User: The target is a putative calpain-like cysteine peptidase from Trypanosoma cruzi: MGCGASSRPYVDYRNGKPNFKGDEIVRGFDEGNGLLFRIVNNKKRRWAYYNDTTEYEMHVKVTFSEDCNVRALGRTHLQKLESGEYLATIVVHPCETEMFIEGRVNGFQAKMDAVPTDRYKHRRRRRKGGCCS
The starting design is a 93-residue minibinder: MLSRSEIYRRLGEVLGFRASPNSAWAYASIRDGRIRIVLSSRAARAAGYSPSSLRRAARRLEELVGRDVELEPDDSPGSFRIYDRDGRLLAES

Structure prediction before any mutation:
């Protein structure tokens, strides 16, 4: 990143910036600048995700170990699995910051899918109905 | 008595990278008296992602923690995937 004395994490965002401040930033993908960013505020024990793309929905799925004590924030869906683990899911739309979870984390596994936004495919379209110029 | 934090510390020693409960590198559970550790694709690459290298890392960790250890990569396709507009997979880890 930058020259590394005591600085905060720095990311060269392409399409805006997250509206949540943290002291740790984790890139989601190896592609581009990272595309999706998990922003962690360790003092508040809060996670957010920032989608720094204009073309992808980001489908985030995190499985937290049974030793975690977390609650969902914002639009996050959180459910306890039969294994005792906790599954948290959220969809982060282009250029949006979504609050994810708050609490004590002790082990997790994250999976992320970058899916082209359906907006372009679901735009209203005129059907060819007549002869006009 | 082993805490999960101690397991992560020892895991970092064995794999040569910093592990913590807040990283997306791995998680651990105890099942039937064994420690099962699932590695993200990034952590699996650092461990040399092959049956022999993972078994070697597990043995080193067993020596440090005094319990049977199983290290395994994520059992699903990559931890992250990127798709094109036709739904075809472009990239995964």
């Amino acid at each position: 990143m930058g020259c590394g004395a005591s600085s905060r994490p720095y990311v060269d965002y392409r399409n805006g910036k997250p509206n949540f401040k943290g002291d740790e930033i984790v890139r989601g993908f190896d592609e581009g600048n990272g595309l999706l960013f998990r922003i962690v505020n360790n003092k508040k024990r809060r996670w957010a995700y920032y989608n720094d793309t204009t073309e992808y929905e980001m489908h985030v799925k995190v499985t937290f170990s049974e030793d975690c004590n977390v609650r969902a924030l914002g639009r996050t869906h959180l459910q306890k699995l039969e294994s005792g683990e906790y599954l948290a899911t959220i969809v982060v739309h282009p250029c949006e910051t979504e609050m994810f979870i708050e609490g004590r984390v002790n082990g997790f596994q994250a999976k992320m899918d970058a899916v082209p936004t359906d907006r372009y495919k679901h735009r209203r379209r005129r059907r060819k109905g007549g002869c006009c110029s | 008595m082993l805490s999960r934090s101690e397991i992560y510390r020892r895991l970092g020693e064995v794999l040569g990278f910093r592990a913590s409960p807040n990283s997306a590198w791995a998680y651990a559970s105890i099942r039937d008296g064994r420690i099962r550790i699932v590695l993200s694709s990034r952590a699996a690459r650092a461990a040399g992602y092959s049956p022999s290298s993972l078994r070697r890392a597990a043995r080193r960790l067993e020596e440090l923690v005094g319990r049977d250890v199983e290290l395994e990569p994520d059992d699903s396709p990559g931890s992250f995937r990127i798709y094109d507009r036709d739904g075809r997979l472009l990239a995964e880890s």
Which site are we looking at?

Model: It includes the target's strand from Phe108 to Ala114, nearby strand residues such as Leu36, Tyr56 and Met58, and loops around Phe29, Glu66, Asn106 and Asp118. All structures and binding effects here are computed, not measured.

User: Does F80Y weaken or strengthen the starting binder's grip?

Model: Neither; the predicted grip is essentially unchanged. The change adds a hydroxyl to a ring in the binder's fourth strand. Neither version has a reliable placement on the target, and the starting design remains the current lead.

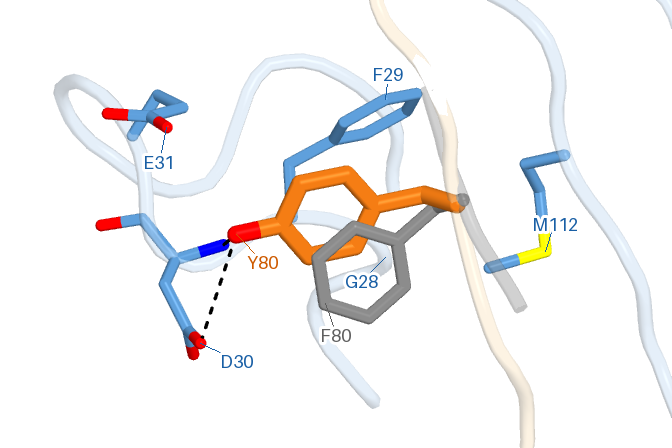
F80Y near the target's Phe29 and Met112, with the old side chain gray, the new one orange and target residues blue. These views use one predicted model apiece and draw its polar contacts as dashes; some don't hold up in repeat predictions, and the text doesn't count them.

User: Are R45N and F80W together likely to make the binder stickier?

Model: No, predicted stickiness is about the same. The binder's second helix loses a positive charge and position 80 gains a larger ring, but the placement stays uncertain. Neither change is kept.

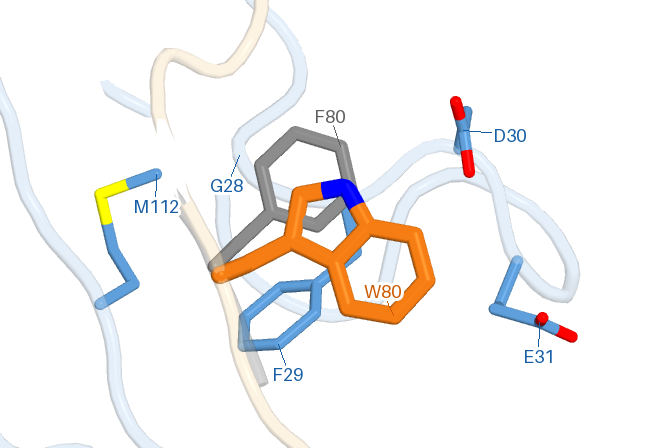
F80W with the target's Phe29, Asp30 and Met112.

User: I only have budget for variants that improve binding. Does I82S with R85Q qualify?

Model: It doesn't; predicted binding goes down. The binder loses a hydrophobic side chain in its fourth strand and a charge in the following loop. With no dependable model of either complex, contacts cannot explain the drop.

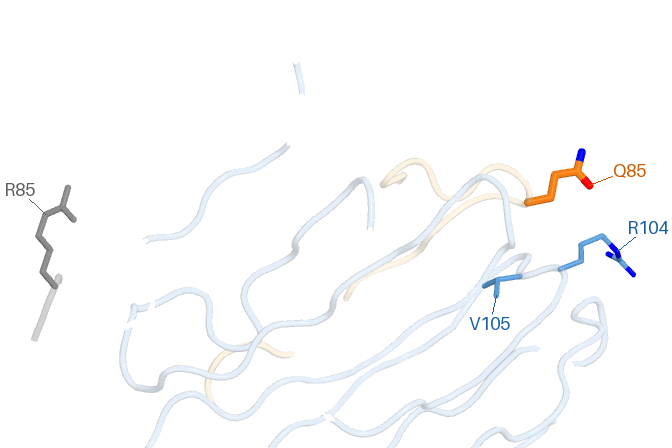
R85Q near the target's Arg104 and Val105, with the old binder laid onto the new pose.

User: Does the candidate with P21F, I82Y and Y83I weaken or strengthen the association?

Model: It is predicted to weaken it. A ring replaces a binder loop proline, while aromatic and branched side chains trade places in the fourth strand. Docking is still unresolved, and no single change can be blamed.

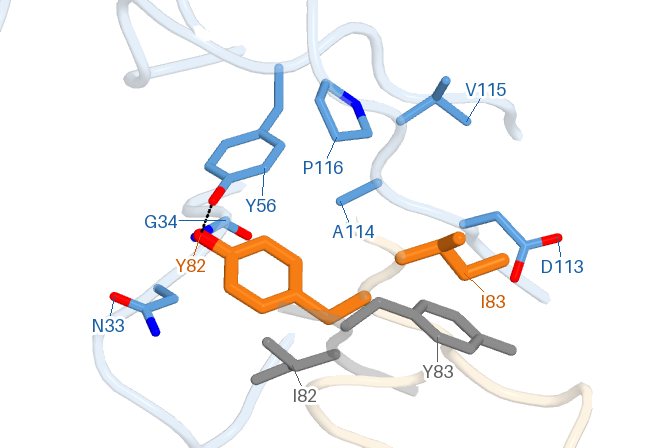
I82Y and Y83I with the target's Tyr56, Asp113 and Ala114.

User: True or false: relative to the current lead, A28I, S79R and R81M together would favor binding.

Model: False; they are predicted to disfavor it. They add bulk to the binder's first strand and move a positive charge from the fourth strand to the preceding loop. Again, there is no trustworthy interface to interpret.

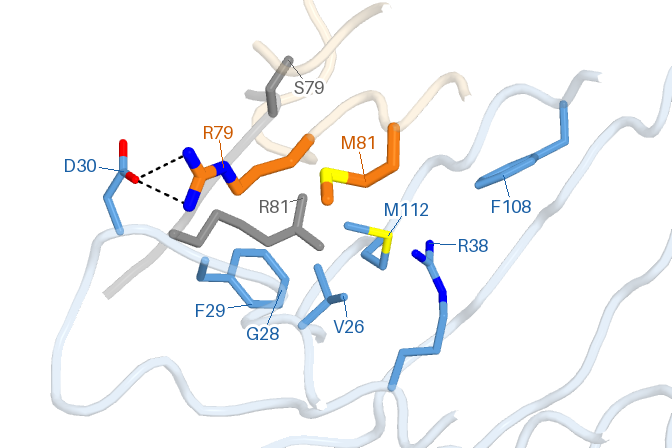
S79R and R81M near the target's Phe29, Phe108 and Met112, with the old binder laid onto the new pose.

User: What happens to binding when the binder carries Y8I?

Model: Predicted binding stays level. Ile8 replaces an aromatic residue in the binder's first helix and makes no consistent contact with the target. The change is not kept.

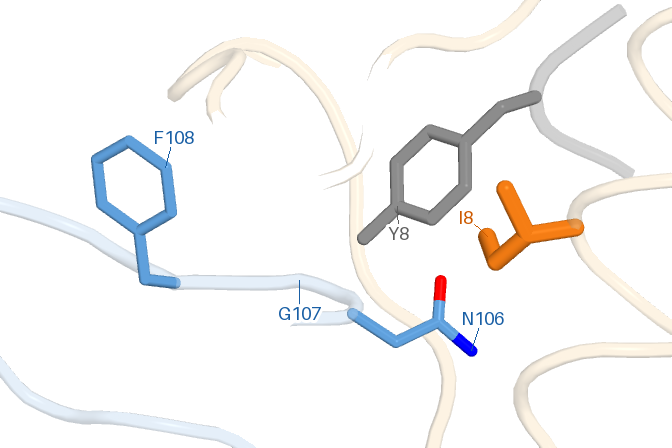
Y8I with the target's Asn106, Gly107 and Phe108.

User: Does Y27N loosen or tighten the grip?

Model: Neither, according to the prediction. A small amide replaces a ring in the binder's first strand. Both versions lack a settled position, so this says little about the ring's value in a docked binder.

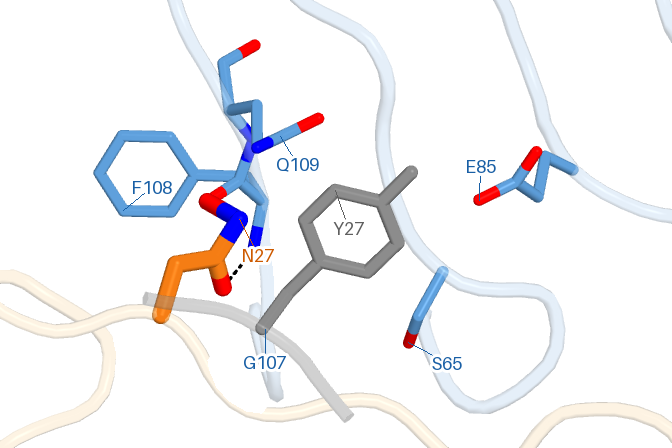
Y27N with the target's Ser65, Glu85 and Gln109.

User: Is S79P likely to make the binder stickier?

Model: Yes, it is predicted to be stickier, and this candidate becomes the current lead. The binder now has a defined placement: Pro79, in the loop before its fourth strand, rests against the target's Lys111 and makes a backbone hydrogen bond with Met112. Proline restricts backbone motion, which may help the loop line up with the target's strand.

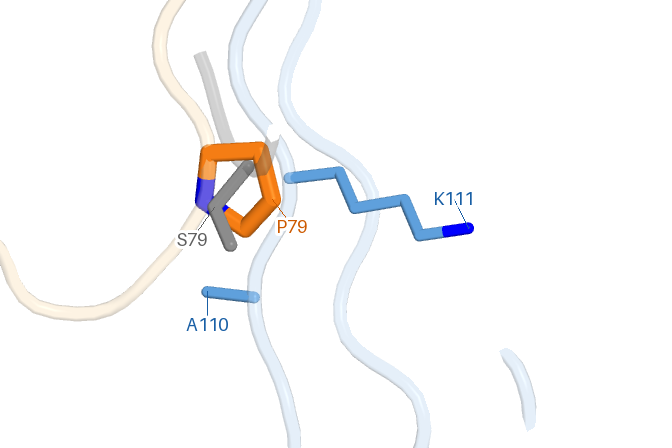
S79P with the target's Ala110 and Lys111.

User: On my budget, does S76D qualify?

Model: It doesn't; predicted binding falls sharply. The binder's Ser76, in the same loop, has no lasting target contact, yet with aspartate the placement becomes uncertain. No lost contact explains this, though the new charge might disturb the loop.

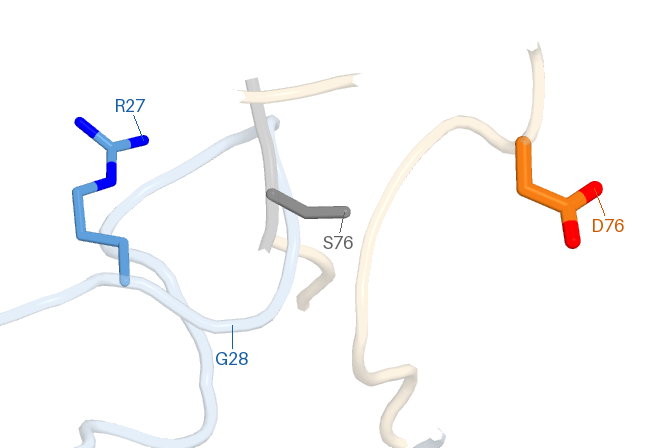
S76D near the target's Arg27 and Gly28, with the variant laid onto the earlier design's pose.

User: Does A24S weaken or strengthen the association?

Model: It does neither in the prediction. The binder's loop residue Ala24 only grazes the target's Phe108, while Ser24 forms a backbone hydrogen bond to Asn106. That bond brings no evident gain, and the current lead stands.

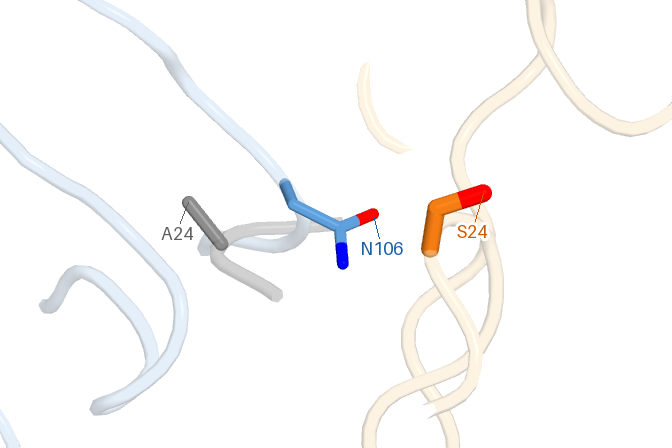
A24S near the target's Asn106, with the old binder laid onto the new pose.

User: True or false: S5L with N22L would favor binding.

Model: False; the pair is predicted to disfavor it. The binder's Ser5, in the first helix, brushes the target's Asp67, and its loop residue Asn22 brushes Asn42. With leucines, the placement is no longer reliable. Greasy side chains may suit these polar surroundings poorly, but their effects cannot be separated.

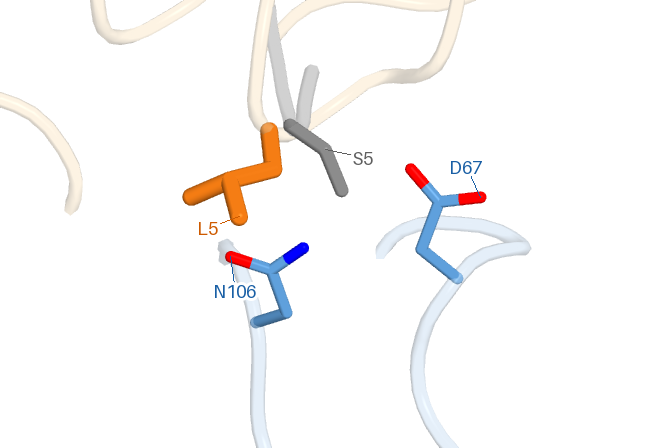
S5L with the target's Asp67 and Asn106.

User: What happens with P77L, P79V and I82K together?

Model: Predicted binding improves greatly, making this the current lead. The binder shifts on the target. In its loop, Pro77 lay against the target's Gly28, whereas Leu77 lies against Gln109. Val79 keeps the backbone bond to Met112 but gives up proline's packing on Lys111.

The binder's Ile82 contacted the target's Phe29, Leu35, Tyr56 and Ala114. Lys82 retains the last two and adds a salt bridge to Glu31, plausibly because lysine combines a hydrocarbon stem with a charged tip. Elsewhere, the binder's Arg4 gains a salt bridge to the target's Asp67, and both packs against Asn106 and hydrogen-bonds to its backbone. The credit belongs to the changes as a set.

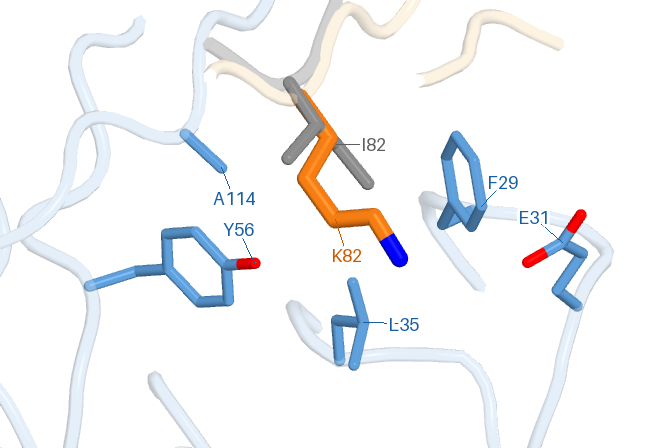
I82K with the target's Phe29, Glu31, Leu35, Tyr56 and Ala114.

User: Do A24S and I30L together weaken or strengthen the grip?

Model: They strengthen the predicted grip, and both join the current lead. The binder's Ser24 lightly touches the target's Phe108, where Ala24 had no steady contact. In the binder's first strand, Leu30 loses isoleucine's faint contact with the target's Glu66. These small differences don't explain the gain. A24S alone was neutral, but in an earlier background, so I30L cannot simply take the credit.

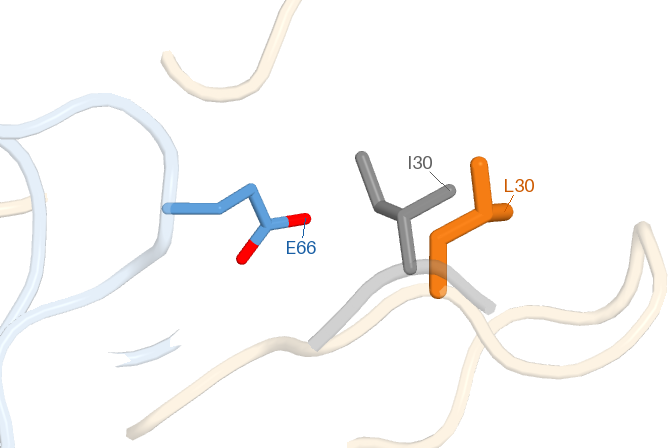
I30L with the target's Glu66.

User: Is S76D with V79S likely to make it stickier?

Model: Yes, stickier by prediction, and this candidate becomes the current lead. The binder's Ser76 only skimmed the target's Ala110 and Lys111; Asp76 packs against Lys111, where a negative charge could be welcome. Ser79 preserves the backbone bond to Met112. The binder's Arg81 also comes close to the like-charged Lys111, which aspartate might offset. S76D alone was strongly unfavorable earlier, so its effect seems to depend on the surrounding sequence or the shifted pose.

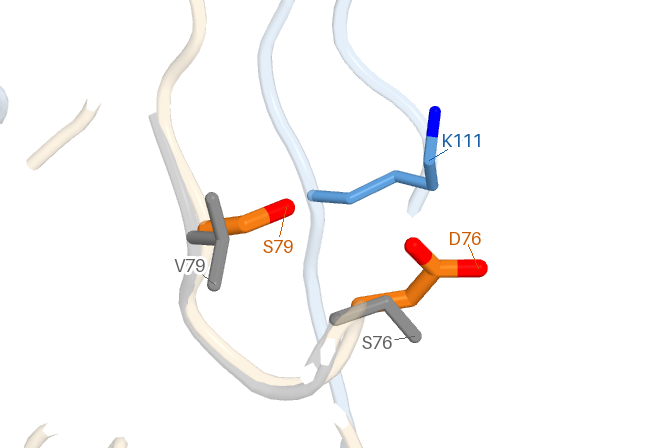
V79S and S76D with the target's Lys111.

User: Does R85Y earn a place in my budget?

Model: It doesn't; predicted binding is flat. The binder's loop residue Arg85 packs against the target's Pro116 and forms a salt bridge with Asp118. Tyr85 keeps the Pro116 contact and exchanges the bridge for packing on Lys121, apparently an even trade. Arg85 stays.

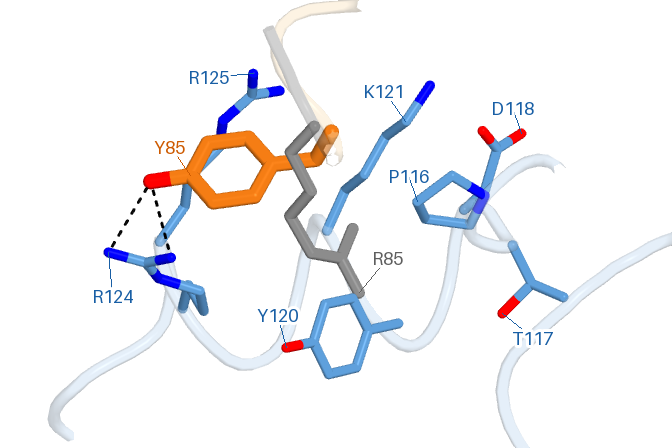
R85Y with the target's Pro116, Asp118 and Lys121.

User: Does D74E with R81E weaken or strengthen the association?

Model: It greatly weakens the predicted association. The binder's Asp74, in the third strand, has no regular target contact, while Arg81 makes backbone hydrogen bonds with the target's Met112 and Ala114. Reversing its charge might seem to relieve repulsion from Lys111, yet this candidate has no credible docking. The old contacts don't reveal why, and either change could be responsible.

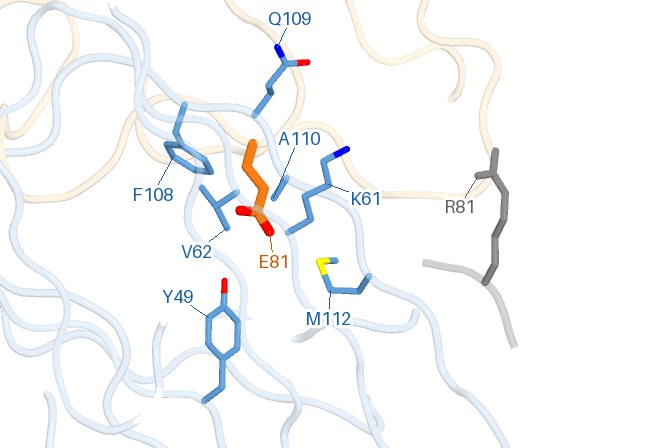
R81E near the target's Lys61, Gln109 and Met112, with the variant laid onto the earlier design's pose.

User: True or false: S79Y with Y83M would favor binding.

Model: False; the pair is predicted to disfavor it strongly. The binder's Tyr79 loses serine's backbone bond with the target's Met112, making only glancing contact there and at Asn33. Met83 still packs on Asp113 and bonds to the backbone of Ala114, but lacks tyrosine's hydrogen bond to Asp113.

The binder's Phe80 also moves from the target's Gly28 and Leu36 toward Gly34. Its Asp74 gains a salt bridge to the target's Lys111, and its Arg81 moves away from that like charge, but these apparently cannot make up for the disturbed strand pairing.

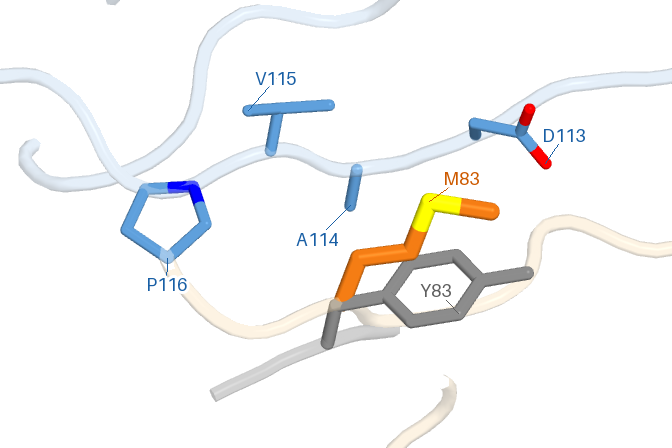
Y83M with the target's Asp113, Ala114 and Pro116.

User: Which design is best overall?

Model: The current lead, which carries A24S, I30L, S76D, P77L and I82K, with position 79 back at serine. It has a confidently modelled interface and far better predicted binding than the start.

Its sequence is: MLSRSEIYRRLGEVLGFRASPNSSWAYASLRDGRIRIVLSSRAARAAGYSPSSLRRAARRLEELVGRDVELEPDDDLGSFRKYDRDGRLLAES

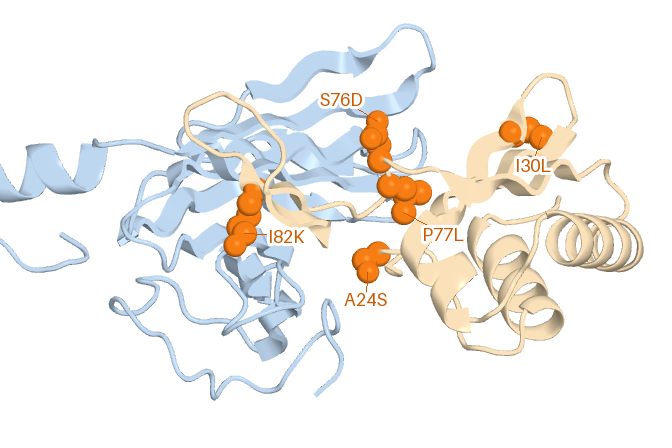
The whole final complex, with the target pale blue, the binder pale orange and side chains that differ from the start as orange spheres.

User: What does this target want from a binder?

Model: The predictions favor backbone pairing along its strand. The binder's Gly78, Ser79, Arg81 and Tyr83 make hydrogen bonds to the target's Ala110, Met112 and Ala114. Serine, proline and valine all support that bonding at position 79.

Beside the strand, the binder's aromatic Phe80 sits against a hydrophobic patch including the target's Phe29, Leu35, Leu36, Met58 and Met112. The long stem of Lys82 covers Phe29, Leu35, Tyr56 and Ala114, although its salt bridge to Glu31 is absent from the final model. The binder's Asp76 and Leu77 pack on the target's Lys111 and Gln109. Tyrosines offer both packing and hydrogen bonding: the binder's Tyr83 with Asp113, and its Tyr27 with Ser65 and Glu85.

Around this core, the models pair positive binder side chains with acidic target residues: Arg4 with Glu66 and Asp67, Arg42 with Asp30, and Arg85 with Asp118, though tyrosine does about as well at 85. The binder's Pro21 and Ser93 add contacts with the target's Asn106 and Asp30, respectively. Many of these positions were never varied alone, so their needs are inferred from the structure.

The predictions disfavor leucines at binder positions 5 and 22 together, glutamates at 74 and 81 together, and a bulky ring at 79 combined with methionine at 83. Above all, they argue against gaining a charge pair at the expense of the strand pairing.